Designing a minibinder against a CN hydrolase domain

How can a small helical protein cover an oily patch while also satisfying the polar groups around it? This site on a CN hydrolase domain-containing protein from Betaproteobacteria poses that problem. Its strands display leucines and aromatic rings beside charged side chains, and a neighbouring loop offers backbone groups for hydrogen bonding.

Target sequence: MSALPATETRFPGTGCLLCIAAASMANSKLTTHTRTLGPEDLPKLKQQAAELIRKKGAEAVIIEEPLVVSDLPSASQKGPNQSLKDFTALKAKYGVDKLVVFEILFLGMQRSYSSYIPTSDPKATLLGFGYLVNLSNNSFEWFAPVNIVKSSEGAWDEAPAFPGLTNAYYQTVEAGKDAFLKPLAD

Starting binder, 69 residues: GYYVEKIRKLAKGDKFKDLLDLLDEALDKGVTFNRYEVVDIINWINDSKLSPKEKTEVLKKLHNAYVPN

All structures and effects described here come from computation, with no experiment behind them. Each candidate is made from the best design so far, the parent sequence, and compared with it. Swaps are always in the binder, whose third and fourth helices make most of the contacts.

We begin with N to H at position 64, in helix 4. The asparagine hydrogen-bonds to the backbone of target Q82 and L84 and rests against L84. The modelled interaction gets stronger, and this candidate becomes the parent sequence. Histidine keeps the L84 contacts, hydrogen-bonds to target S83 and reaches K85 and F140, although binder H63 loses its hydrogen bonds. The ring probably covers more of the loop while remaining polar.

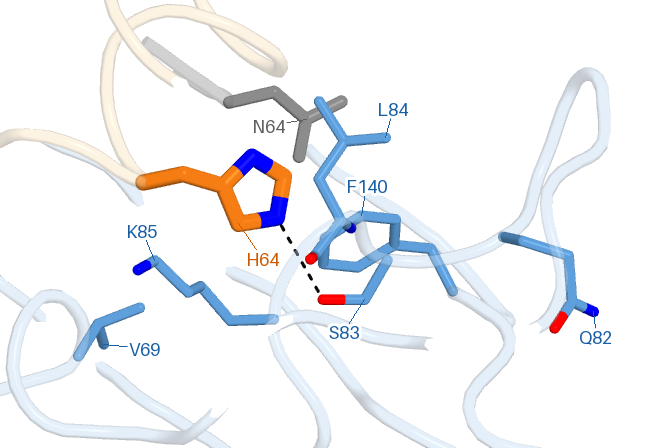
N to H at position 64 near target S83, L84 and F140, with the old side chain gray, the new one orange and target residues blue. Only one of the repeated predictions is pictured each time, with dashes for its possible hydrogen bonds; the discussion ignores those that don't recur across predictions.

Consider N to L at position 46, in helix 3, where asparagine lies against target N147. The modelled interaction gets much weaker. Leucine still touches N147, while binder H64 loses its bond to S83. An amide neighbour may prefer a polar partner, but the contacts hardly explain so large an effect.

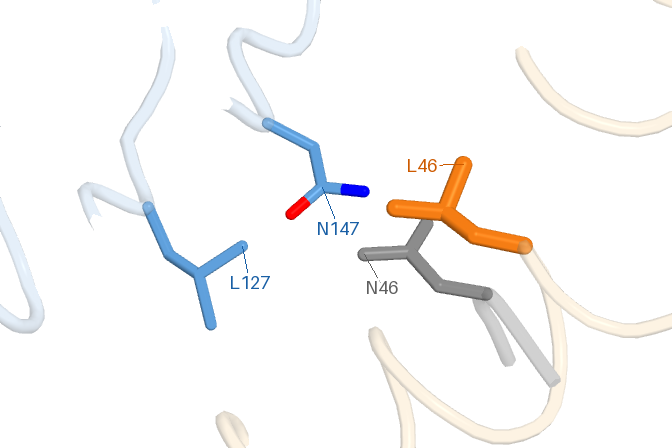
N to L at position 46, with target L127 and N147.

Next comes H to V at position 63, in helix 4. The histidine sits among target F129, Y131, F140 and F143. This swap weakens the modelled interaction. Valine retains only F129 and F143, suggesting that a short, branched side chain fills this aromatic cluster less well than a ring.

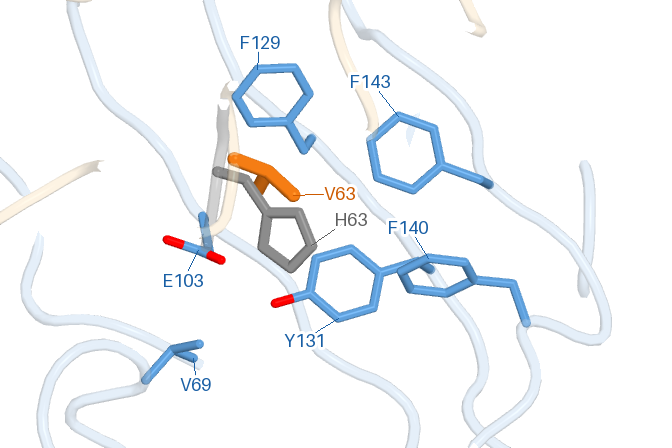
H to V at position 63, with target F129, Y131, F140 and F143.

In helix 3, we take R to K at position 35. Arginine forms a salt bridge with target E8, hydrogen-bonds to the L105 backbone and leans on L105. The modelled interaction comes out weaker. Lysine preserves both polar links but loses the packing, and binder V39 slips off target L105 and F106. Conserving charge evidently need not conserve the surrounding fit.

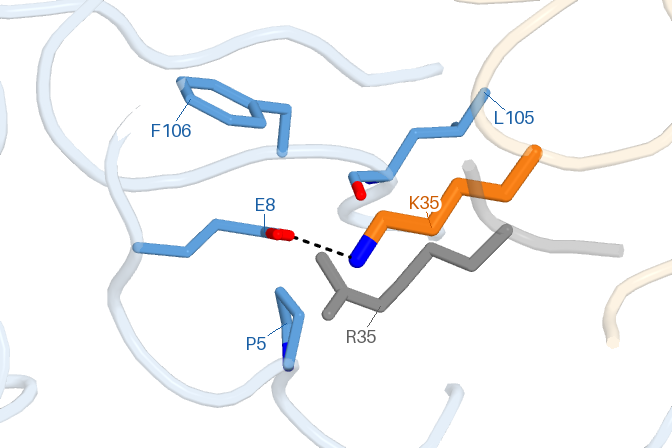
R to K at position 35, with target E8, L105 and F106.

The swap I to M at position 42, also in helix 3, replaces a side chain touching target L127 and F129. Here the modelled interaction gets stronger, and M42 joins the parent sequence. Methionine keeps both partners and adds G128. Its longer, flexible chain probably settles more closely onto the strand.

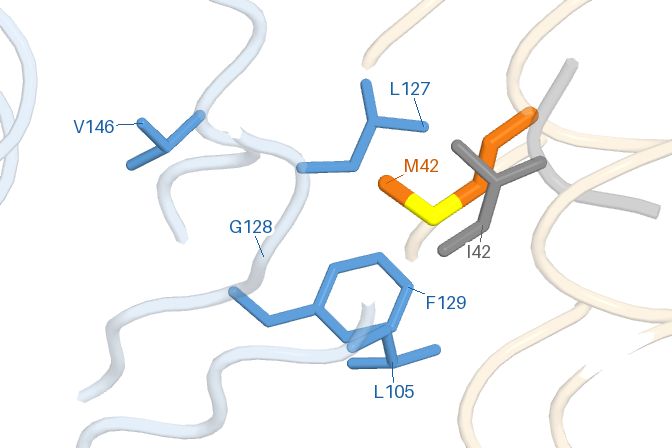
I to M at position 42, with target L127, G128 and F129.

Now take R to D at position 35, again replacing the arginine that engages target E8 and L105. The modelled interaction is essentially unchanged, and the parent sequence stays. Aspartate makes no lasting contact, but binder Y36, K61 and Y66 gain contacts with target R10, L84 and S70, respectively. These may compensate, so the salt bridge appears dispensable. Why aspartate is tolerated when lysine is not remains unclear.

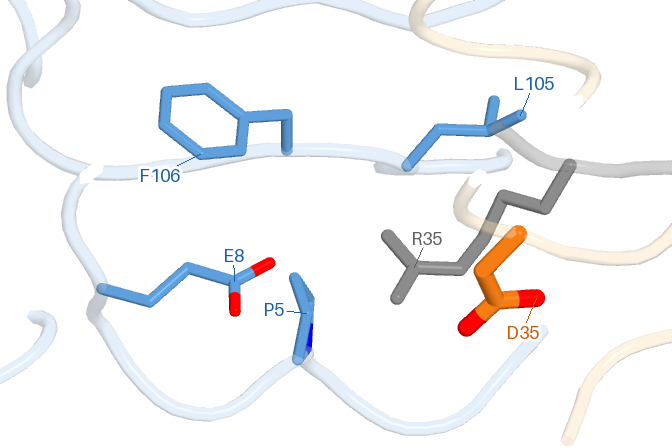
R to D at position 35, with target E8, L105 and F106.

With Y to A at position 66, we shorten a helix 4 residue that lies against target L105. The result is a weaker modelled interaction. Alanine only grazes target S70, so the likely cost is lost cover over the leucine.

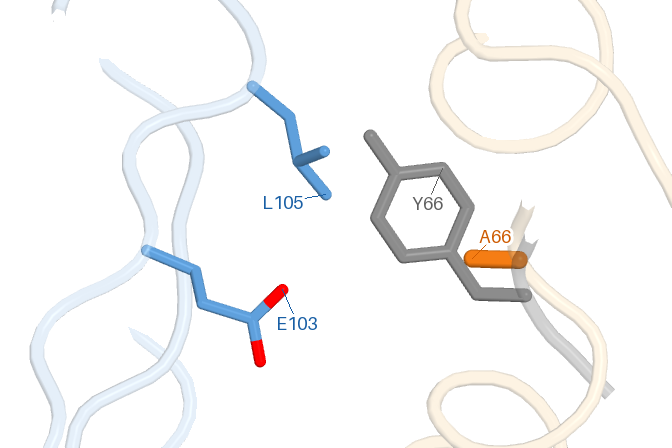
Y to A at position 66, with target E103 and L105.

Another candidate combines L to A at position 27, in helix 2, with V to L at position 39, in helix 3. The original leucine contacts target L84, and the valine contacts R10, L105 and F106. The modelled interaction weakens sharply. Binder A27 merely brushes K78 and L84, while L39 adds L127 to the valine's partners. Binder H64 also loses its backbone bond to L84, and R35 its packing against L105. Lost support for the loop or crowding at 39 could be responsible, since neither swap is tested alone.

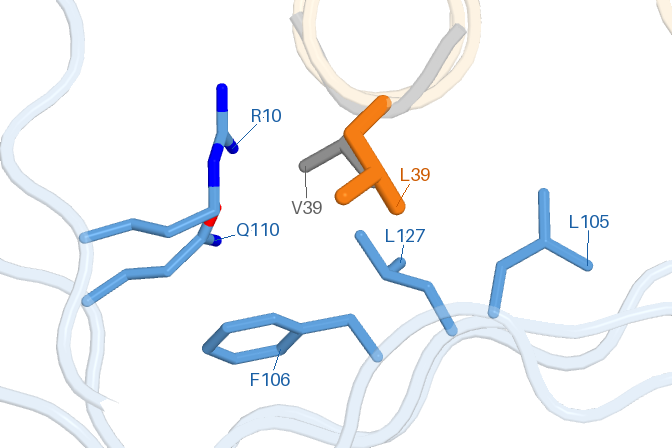
V to L at position 39, with target R10, L105, F106 and L127.

In helix 4, we pair H to Y at position 63 with P to S at position 68. The histidine occupies the target's aromatic cluster, while the proline scarcely reaches target S70. Together the swaps strengthen the modelled interaction, and both enter the parent sequence. Tyrosine contacts F129, Y131 and F143 and hydrogen-bonds to E103 and Y131. Serine has no persistent partner, but neighbouring binder V67 now meets target V69 and K85. Tyrosine's ring and hydroxyl plausibly suit this mixed surface, though removing proline may also help.

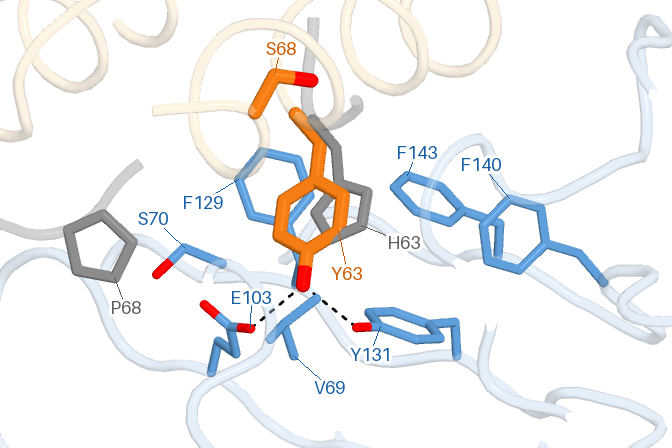
H to Y at position 63 and P to S at position 68, with target S70, E103, F129, Y131 and F143.

The swap L to V at position 59 alters a helix 4 residue resting on target P145. The modelled interaction gets weaker. Valine touches P145 and also F129, but the hydrogen bond to target E103 passes from binder Y63 to Y66, and V67 leaves target K85. The shorter side chain may change how the helix sits.

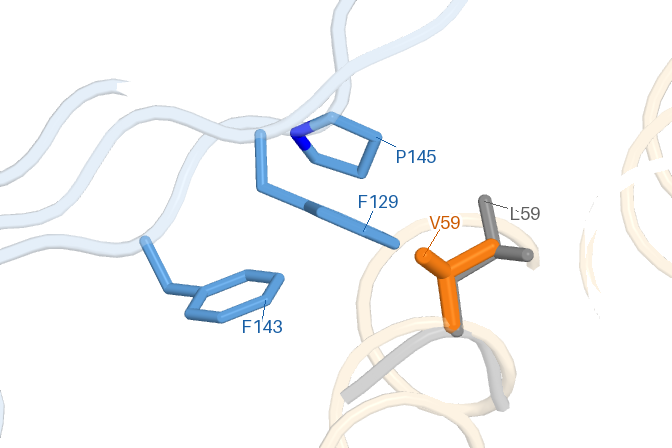
L to V at position 59, with target F129, F143 and P145.

We then combine M to I at position 42 with H to L at position 64. Methionine touches target L127 and F129, while histidine contacts S83, L84 and F140 and bonds to the L84 backbone. The pair gives a weaker modelled interaction. Isoleucine keeps methionine's partners, whereas leucine loses S83 and cannot form the hydrogen bond. That loss may matter, but the candidate also undoes the earlier favourable swap at 42.

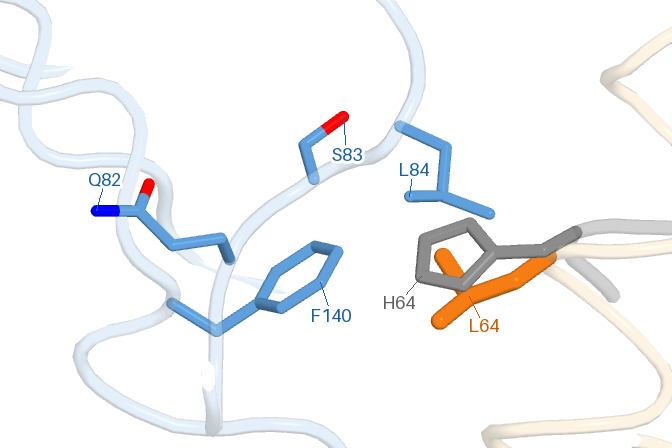
H to L at position 64, with target S83, L84 and F140.

Consider V to I at position 39 together with H to Q at position 64. Valine touches target R10, L105 and F106, and histidine holds the loop around L84. The modelled interaction stays about level, and neither swap is kept. Isoleucine and glutamine retain their predecessors' partners, and glutamine adds a bond to the target Q82 backbone.

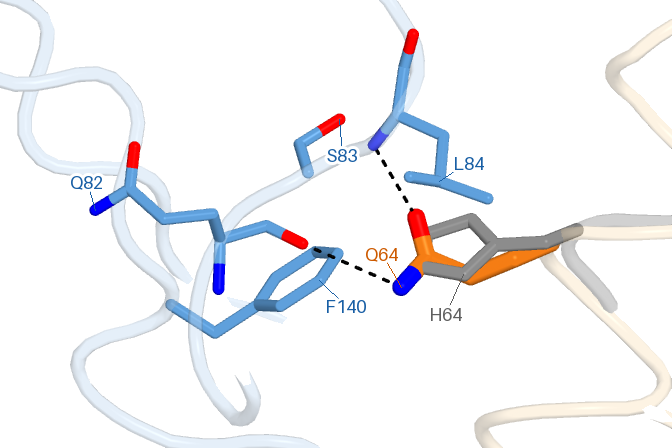
H to Q at position 64, with target Q82, S83, L84 and F140.

On its own, V to I at position 39 enlarges the residue facing target R10, L105 and F106. Again the modelled interaction hardly moves, so valine stays. Isoleucine meets the same residues, suggesting that its extra carbon fits but adds little.

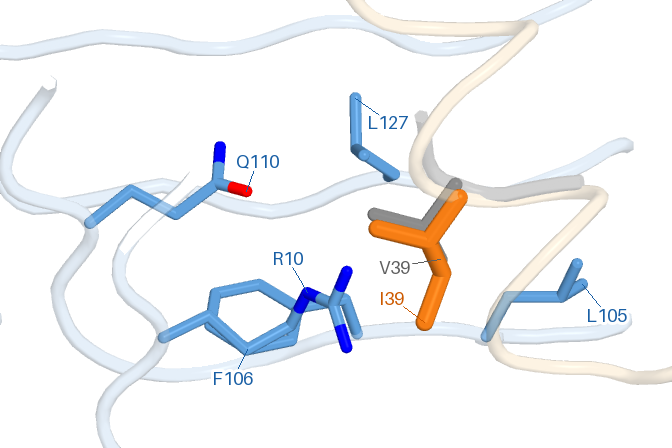
V to I at position 39, with target R10, L105 and F106.

Taken alone, H to Q at position 64 replaces the ring beside target S83, L84 and F140. The modelled interaction holds steady, and histidine stays. Glutamine touches all of these and bonds to the Q82 and L84 backbone. Reach combined with hydrogen bonding probably matters more here than a ring, since the shorter asparagine lacked the S83 and F140 contacts.

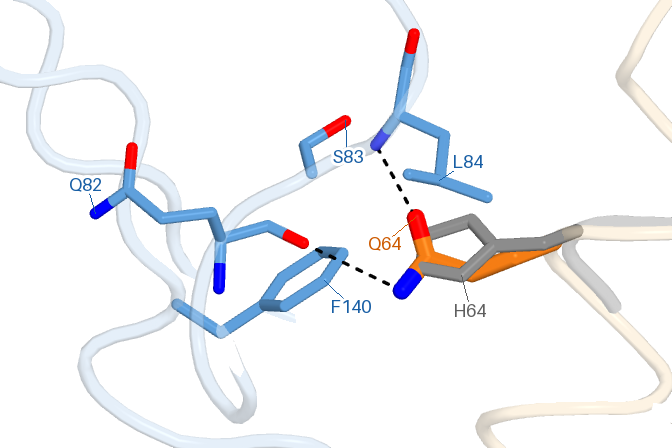
H to Q at position 64, with target Q82, S83, L84 and F140.

With Y to R at position 63, we replace the tyrosine that nestles in the target's aromatic cluster and bonds to E103 and Y131. The modelled interaction gets weaker. Arginine forms a salt bridge with E103 and keeps F129 and F143, but loses Y131, while binder V67 leaves target V69 and K85. Charge pairing seems a poor substitute for a ring here.

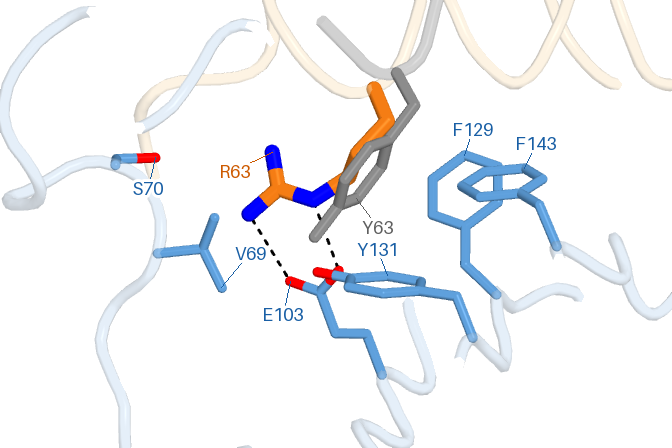
Y to R at position 63, with target E103, F129, Y131 and F143.

The best design overall carries M42, Y63, H64 and S68. Its modelled interaction is much stronger than that of the start, and its interface is predicted with confidence.

Final binder sequence: GYYVEKIRKLAKGDKFKDLLDLLDEALDKGVTFNRYEVVDIMNWINDSKLSPKEKTEVLKKLYHAYVSN

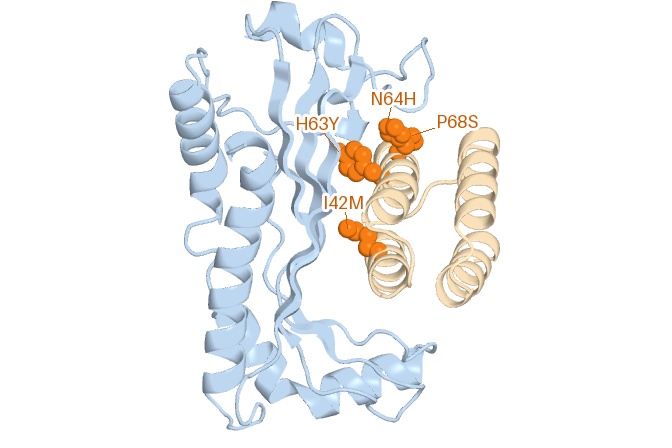
The final complex, with the target pale blue, the binder pale orange and side chains that differ from the start as orange spheres.

What does this target want from a binder? Over the target's strands, the predictions favour methionine at binder position 42, leucine at 59, a large side chain such as tyrosine at 66, and valine or isoleucine at 39. At 63 they favour an aromatic ring able to hydrogen-bond, with tyrosine doing best in the company of S68. The target's L84 loop is best matched by histidine or glutamine at 64, and possibly by leucine at 27. Position 46 favours asparagine over leucine, while 35 accepts arginine or aspartate better than lysine. The predictions argue against shrinking the side chains at 59, 63 and 66, and against trading the ring at 63 for a salt bridge.